Scientist: The starting design is a nanobody against an interleukin family protein from birds (Neognathae), possibly a single domain of it.

Target: ARDPIRTLSILSYPHSLHKVKSSDRCCVTHHLFNFYIDKVFKHCKTEDSYVNRKISSIANSFLSVKRKLEQCHEQNKCMCGQESTEKFKQILVNYEGLNVTSAAIKSLGELDILLDWMEKSG

Starting nanobody: QVQLQESGGGLVQPGGSLRLSCAASGFTFSSYAMSWVRQAPGEGREWVSSISKHLGLPWYADSVKGRFTIARDNVKNTLYLLMDSLKSDDTAVYYCAKHEYLFDDRKYDYWGQGTQVTVSS

Here is the predicted structure of the unmutated complex.
């Protein structure tokens, strides 16, 4: 039987988030939070009410962080360089290469990648 | 050294329930995603369920959705699988496995020795 863990990553294919320049972290973080809010959490409804409540709680936390980032962004003009802009475009290509329900569920599973990357702030 | 020790398997009738446990040691349990994978006689391994490290979000194979519940206890370093409404098709050796991220294209880092679940009418 196939091992489902071996599918290509939405966030990391072909290049890890760890390759993002530190100067681009503000911009990339803002884009990834928008990505999850706009494209992922809305399509992750399941039959399990516990999971749905947890997803809603996570979405509210992301909205709170996004608002804080927007305040800082306006003051500091967070800007993505060319490589980071191309990285985000690739994430969207990877996402749109799957049906929307599968893509959203896979992206939700990859939150660990995002959260690990954010913890390694520098 | 990494160790994963499954337990809780046994013989049950169809419709019965079992609770599997996987005791983990030798690594920081909370830093890894965890999965249950099963292997029936003469078959390849089949993914059953996974749970994320940061948020504890569960995922299930279609064949077990609504019947199985995965959970983790990061204080006791233990992974669980609560299996309800068991069918003969669920007969297999059940392994727990650790890996860094869910749905990664990499293989699991380490596997336990497994626990046998037998569902017979």
């Amino acid at each position: 039987a196939r091992d489902p863990i071996r599918t290509l990553s939405i966030l990391s294919y072909p290049h890890s988030l760890h390759k993002v320049k530190s100067s681009d972290r503000c911009c990339v973080t803002h884009h990834l939070f928008n990505f999850y809010i706009d494209k992922v959490f809305k399509h992750c409804k399941t039959e399990d009410s516990y999971v749905n409540r947890k997803i809603s709680s996570i979405a509210n936390s992301f909205l709170s962080v996004k608002r804080k980032l927007e305040q800082c962004h306006e003051q500091n003009k967070c800007m993505c360089g060319q490589e980071s802009t191309e990285k985000f475009k690739q994430i969207l290509v990877n996402y749109e290469g799957l049906n929307v329900t599968s893509a959203a569920i896979k992206s939700l599973g990859e939150l660990d990648i995002l959260l690990d990357w954010m913890e390694k702030s520098g | 050294q990494v160790q994963l020790q499954e337990s809780g398997g046994g013989l049950v009738q169809p419709g019965g329930s079992l609770r599997l446990s996987c005791a983990a040691s030798g690594f920081t349990f909370s830093s890894y995603a965890m999965s249950w994978v099963r292997q029936a006689p003469g078959e390849g391994r089949e993914w059953v369920s996974s749970i994320s490290k940061h948020l504890g979000l569960p995922w299930y194979a279609d064949s077990v959705k609504g019947r199985f519940t995965i959970a983790r206890d990061n204080v006791k370093n233990t992974l669980y699988l609560l299996m309800d409404s068991l069918k003969s098709d669920d007969t297999a050796v059940y392994y727990c496995a650790k890996h860094e991220y869910l749905f990664d294209d990499r293989k699991y880092d380490y596997w336990g020795q497994g626990t046998q679940v037998t569902v017979s009418s």

How does the binder sit?

Colleague: Its CDR2 loop lies against target helices, meeting hydrophobic residues such as Ile58, Leu108 and Leu115 and the acidic Asp112 and Asp116. CDR3 shares that helical surface and reaches the target's N-terminal segment. Numbering runs sequentially along each chain, without an antibody scheme. All structures and binding effects here are computed predictions rather than measurements.

Scientist: The binder's Arg106, in CDR3, only grazes target Arg6. Is the design improved by R106G?

Colleague: It appears not; predicted binding stays about the same, and the start remains the baseline, our best design so far. Gly106 brushes target Arg2 and Arg6, while binder framework residue Trp47 loses its contact with target Pro4. The arginine side chain probably contributes little.

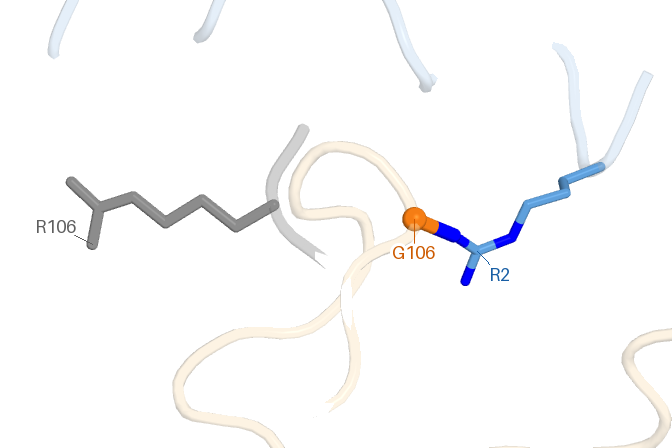
R106G near target Arg2, with the old binder laid onto the new pose, the old side chain gray, the new residue orange and target residues blue. Each close-up shows one of several predicted models, with close polar atoms joined by dashes; a bond that most other predictions lack is treated as absent in the text.

Scientist: In CDR2, Lys53 rests against target Asp112, shares a backbone hydrogen bond with it, and forms a salt bridge with Asp116. Does K53H compromise binding relative to the baseline?

Colleague: Yes, predicted binding is severely compromised. The mutant cannot be placed reliably, so its contacts are unknown. Histidine is shorter and mostly uncharged, and probably cannot replace that salt bridge.

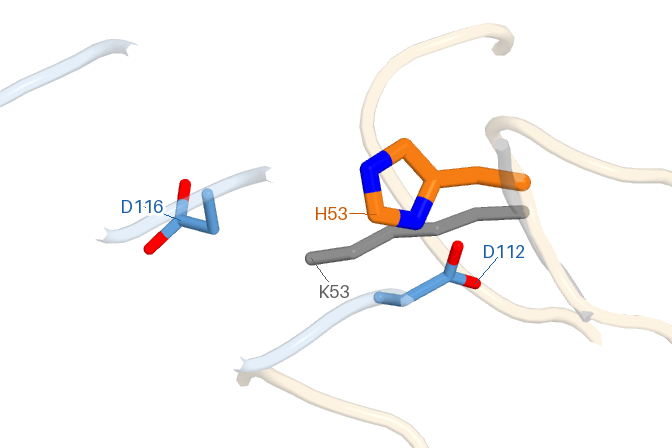
K53H with target Asp112 and Asp116.

Scientist: Next door, binder His54 lies against target Asp112 and Leu115, with a backbone hydrogen bond to Asp112 and a hydrogen bond to Asp116. Would H54Y be worth keeping?

Colleague: Not especially; modelled binding barely changes, so histidine stays. Tyr54 keeps those interactions, adds packing against target Asp116 and Glu119, and hydrogen-bonds to Glu119, while binder Phe103 loses contact with target Lys106. The position seems to accept either polar ring, and extra contacts need not bring a net gain.

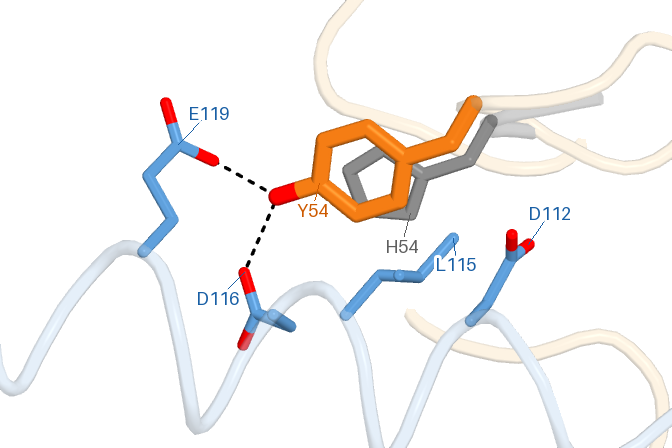
H54Y with target Asp112, Leu115, Asp116 and Glu119.

Scientist: K53Y/D104W replaces the lysine bridging to target Asp116, along with CDR3's Asp104, which just brushes target Arg6. How does this mutant compare with the baseline in affinity?

Colleague: It is predicted to fall far short, with no dependable pose. Losing the lysine's charge is a plausible cause, as with K53H, but the bulky tryptophan's share cannot be separated out.

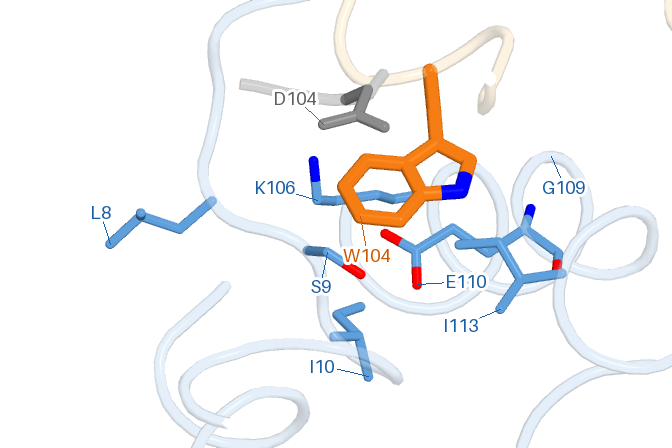
D104W, with the mutant laid onto the earlier design's pose, near target Leu8, Ser9, Ile10, Lys106, Glu110 and Ile113.

Scientist: Leu57 in CDR2 nestles against target Lys54, Ile58 and Leu108. Is L57D expected to increase affinity?

Colleague: No; a large decrease is expected, and no trustworthy arrangement of the complex emerges. Although target Lys54 offers an opposite charge, the patch is largely hydrophobic. Aspartate probably sacrifices packing and pays heavily for shedding the water around its charge.

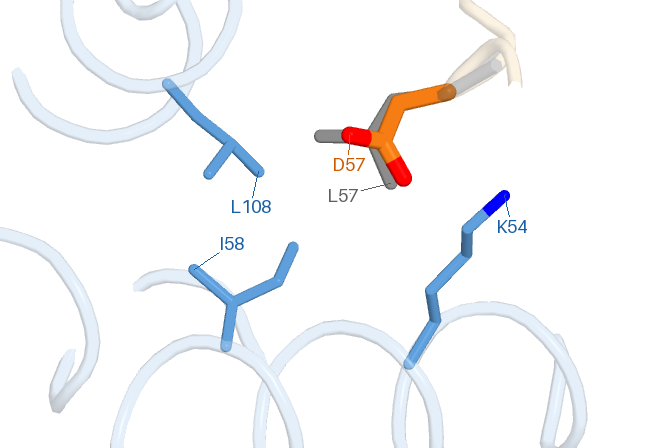
L57D laid onto the earlier design's pose, with target Lys54, Ile58 and Leu108.

Scientist: K53R keeps a positive charge where binder Lys53 meets target Asp112 and Asp116. Can you tell me whether it damages the interface?

Colleague: Yes, predicted binding suffers badly, and the pose is too uncertain to read contacts from. Charge alone therefore seems insufficient. Taken with the histidine and tyrosine mutants, this suggests the site needs lysine's particular reach and compact charged tip, which arginine's broad, flat end cannot mimic.

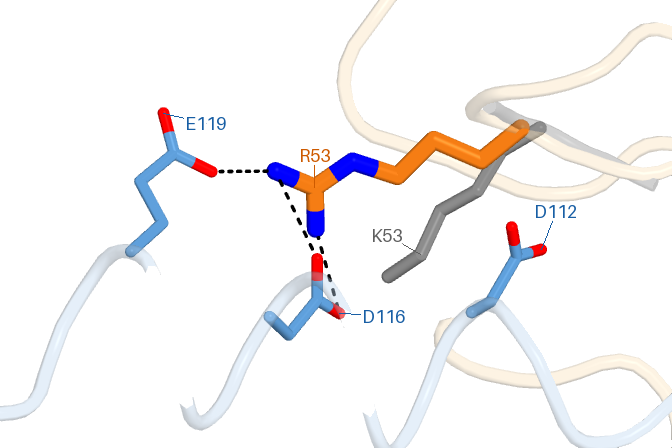
K53R with target Asp112, Asp116 and Glu119.

Scientist: Back at binder Arg106, with its glancing contact to target Arg6, is the design improved by R106L?

Colleague: It appears not; computed binding is essentially unchanged. Leu106 makes no lasting contact with the target. Arginine, glycine and leucine all fare alike, probably because this side chain lies at the margin of the interface.

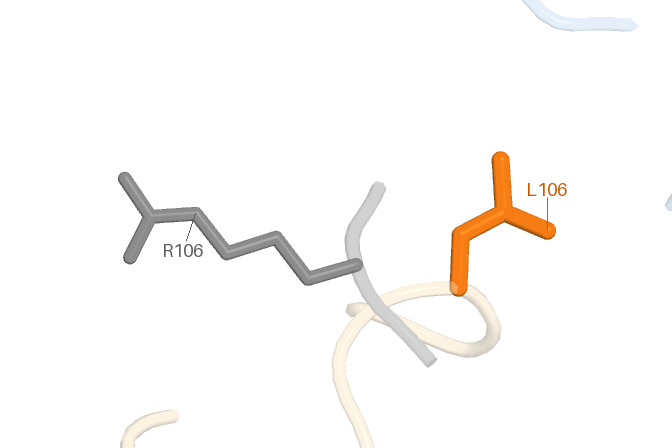
R106L, with no target residue close enough to be drawn.

Scientist: Leu55 in CDR2 touches target Ile58 and Leu115 and has a backbone hydrogen bond to target Lys54. Does L55F compromise binding?

Colleague: No, it is a predicted improvement, and this mutant becomes the baseline. Phe55 preserves those interactions and also reaches target Leu111. The larger ring probably fills the hydrophobic space between the helices more completely.

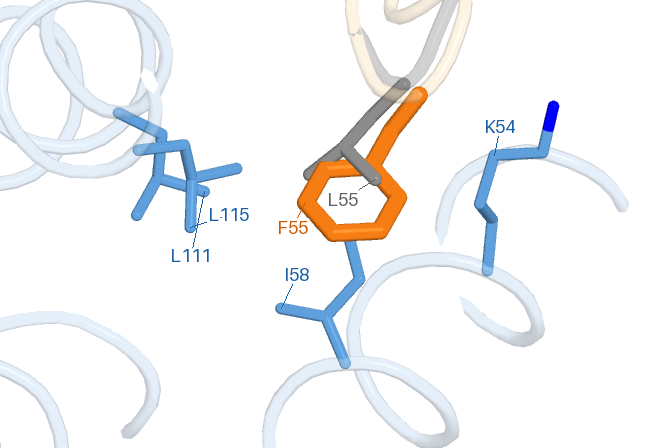
L55F with target Lys54, Ile58, Leu111 and Leu115.

Scientist: Leu102 in CDR3 sits against target Gly109. If L102V were adopted, would it be worth keeping?

Colleague: Not especially; predicted binding hardly moves, so leucine stays. The shorter valine only skims target Gly109, which suggests that this particular contact carries little weight.

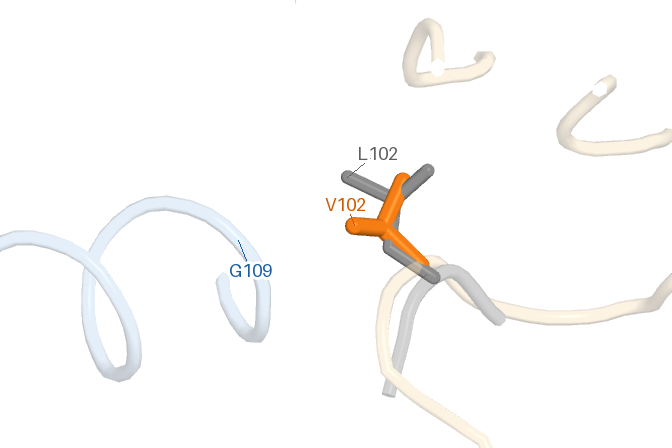
L102V with target Gly109.

Scientist: In CDR2, Pro58 touches target Val51, and Trp59 covers target Ile105, Leu108 and Gly109. How does P58F/W59V compare with the baseline?

Colleague: Its computed binding is far poorer, and the binder finds no convincing placement. Valine offers much less surface than tryptophan, while replacing proline could loosen the loop or crowd the target. This mutant alone cannot apportion the blame.

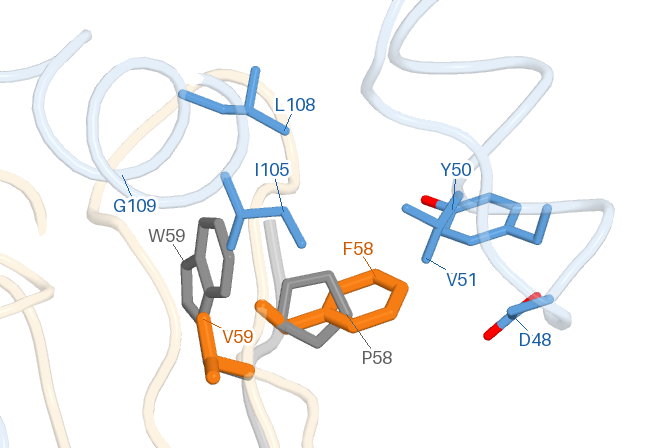
P58F/W59V laid onto the earlier design's pose, with target Asp48, Tyr50, Val51, Ile105, Leu108 and Gly109.

Scientist: W59L changes only the binder's tryptophan over target Ile105, Leu108 and Gly109. Is it expected to increase affinity?

Colleague: No; a steep drop is expected, again without a reliable pose. Binder Pro58 is intact here, so losing the tryptophan can do the damage by itself. Glycine leaves a shallow hollow on a helix, and the broad indole probably covers the one at target Gly109 as smaller branched side chains cannot.

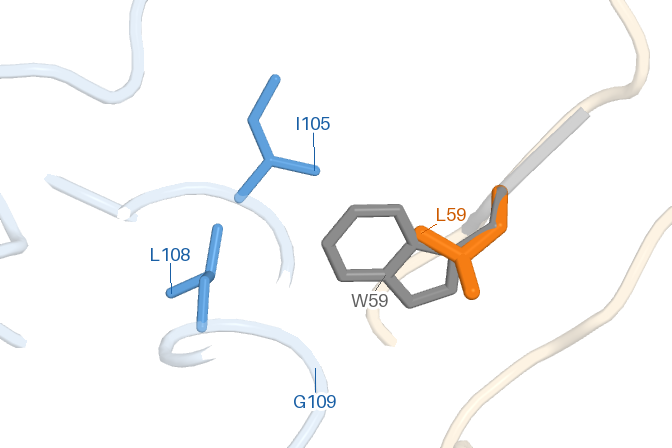
W59L laid onto the earlier design's pose, with target Ile105, Leu108 and Gly109.

Scientist: In the current baseline, CDR3's Phe103 leans on target Lys106 and Gly109. Does F103Y damage the interface?

Colleague: No, binding is predicted to hold at about the same level, and phenylalanine stays. Tyr103 retains those contacts and adds target Arg6 and Glu110. The shared ring probably does the useful work, with the hydroxyl tolerated among charged neighbours.

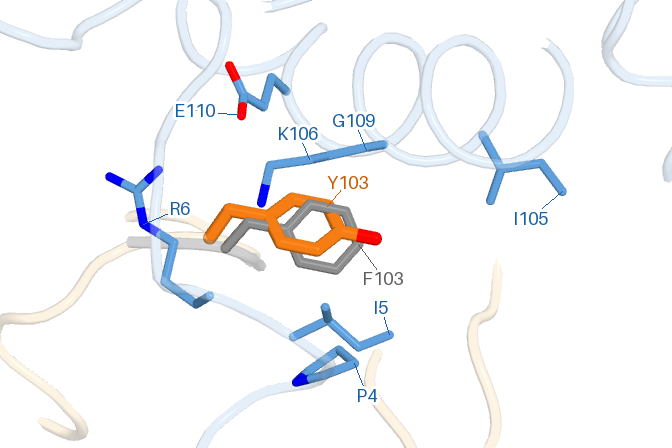
F103Y with target Pro4, Ile5, Arg6, Ile105, Lys106, Gly109 and Glu110.

Scientist: Returning to binder Leu57, against target Lys54, Ile58 and Leu108, is the design improved by L57V?

Colleague: It appears not; modelled binding worsens, though less than with aspartate. Val57 scarcely reaches those same residues. Together, the mutations suggest that this position needs both hydrophobic character and enough length to meet the helices.

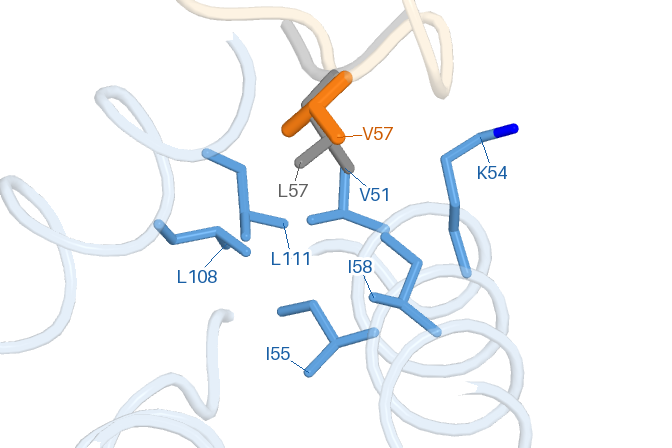
L57V with target Val51, Lys54, Ile55, Ile58, Leu108 and Leu111.

Scientist: Tyr101 in CDR3 lies across target Asp112, Ile113 and Asp116, hydrogen-bonding to Asp116. Does Y101R compromise binding relative to the baseline?

Colleague: Yes, predicted binding weakens. Arg101 keeps only the contact with target Ile113 and forms no salt bridge with either aspartate. Tyrosine's rigid ring probably supplies packing while positioning its hydroxyl, which a flexible positive side chain fails to reproduce even beside acidic residues.

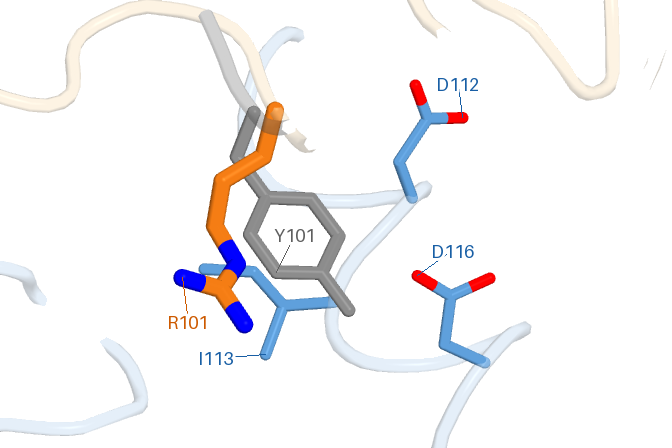
Y101R with target Asp112, Ile113 and Asp116.

Scientist: CDR3's Tyr108 hydrogen-bonds to target Asp3 in the starting design but has no persistent target contact in this baseline. Would Y108F be worth keeping?

Colleague: Not especially; computed binding is much the same, so tyrosine remains. Phe108 likewise has no stable partner on the target. Removing the hydroxyl probably costs little because it is not engaging the target in this baseline.

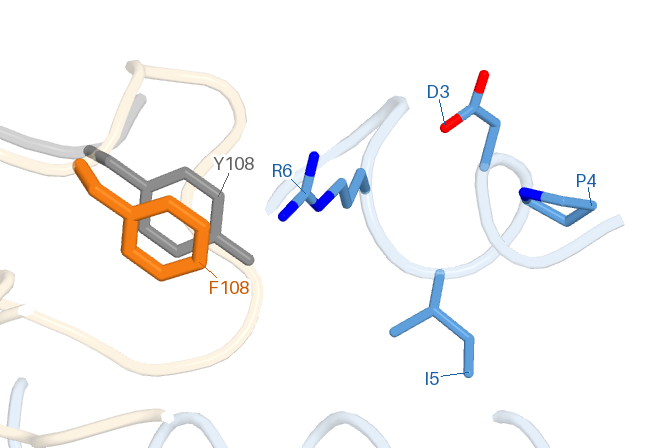
Y108F with target Asp3, Pro4, Ile5 and Arg6.

Scientist: Ser52 in CDR2 makes only faint contact with target Asp112. How does S52T compare with the baseline in affinity?

Colleague: It is predicted to outperform it, and joins L55F in the new baseline. Thr52 lightly touches target Gly109 and Asp112, while binder Leu102 loses its packing against Gly109. These contacts do not explain the gain; the branched side chain might steady the loop.

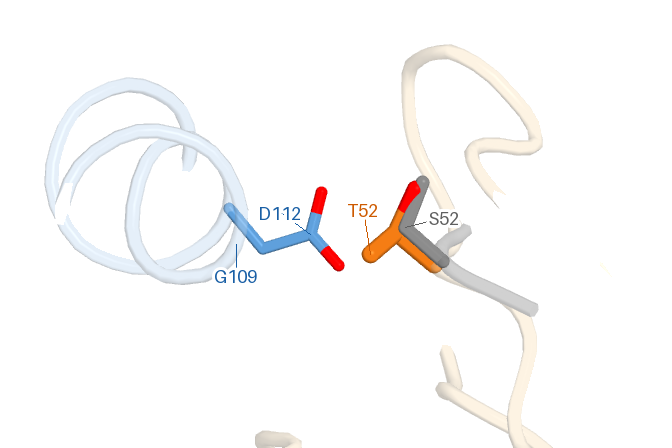
S52T with target Gly109 and Asp112.

Scientist: Neither Asp104 nor Arg106 in CDR3 now holds a consistent contact with the target. Is D104G/R106G expected to increase affinity?

Colleague: Yes, an increase is expected, and both mutations are kept. Gly104 forms a backbone-to-backbone hydrogen bond with target Thr7, and Gly106 grazes target Ile5. Elsewhere, binder His99 gains contact with target Ile5, binder Leu102 meets target Pro4, and binder Tyr108 regains its hydrogen bond to target Asp3.

Glycine's flexibility may let CDR3 settle along the target's N-terminal segment. R106G alone makes little difference in the starting design, but neither mutation is isolated on this baseline, so the credit belongs to the pair.

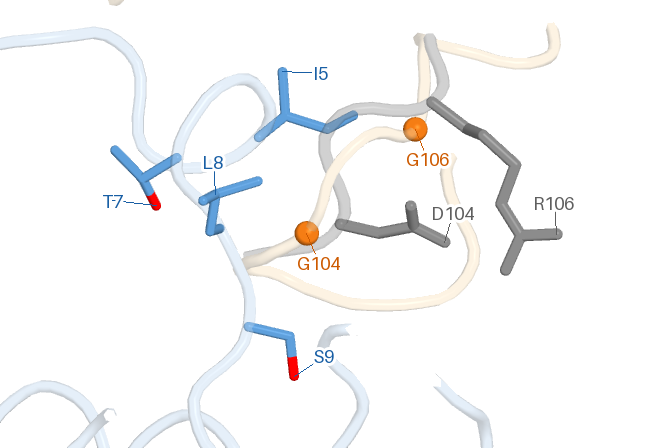
D104G/R106G with target Ile5, Thr7, Leu8 and Ser9.

Scientist: Which design is best overall?

Colleague: The one carrying S52T/L55F/D104G/R106G. Its predicted binding is far better than the start's, and its interface is modelled with confidence.

Final nanobody: QVQLQESGGGLVQPGGSLRLSCAASGFTFSSYAMSWVRQAPGEGREWVSSITKHFGLPWYADSVKGRFTIARDNVKNTLYLLMDSLKSDDTAVYYCAKHEYLFGDGKYDYWGQGTQVTVSS

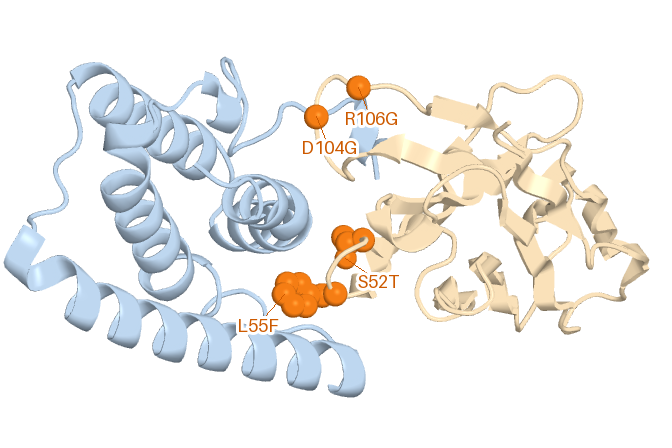
The whole final complex, with the target pale blue, the binder pale orange and the side chains that differ from the start as orange spheres.

Scientist: What does this target want from a binder?

Colleague: The predictions favor a CDR2 that covers the hydrophobic face of the helices with ample nonpolar side chains. In the final design, binder Phe55 meets target Ile58, Leu111 and Leu115, binder Leu57 meets target Lys54 and Leu108, and binder Trp59 spans target Ile105, Leu108 and Gly109. Threonine is preferred over serine at binder position 52, for reasons that remain unclear.

At the target's acidic Asp112 and Asp116, they favor specific shapes: binder Lys53 for the salt bridge, Tyr101 for packing and a hydrogen bond, and a polar ring, histidine or tyrosine, at position 54. Further along CDR3, either phenylalanine or tyrosine serves at 103, and glycines together at 104 and 106 are favored, with the loop's backbone hydrogen-bonding to that of target Ile5 and Thr7.

In the binder, the predictions argue against replacing Lys53 even with arginine, shrinking Trp59, shortening Leu57 or making it acidic, and trading Tyr101 for arginine. Matching the target's charge or hydrophobicity seems to help only when the side chain also has the shape and reach to fit.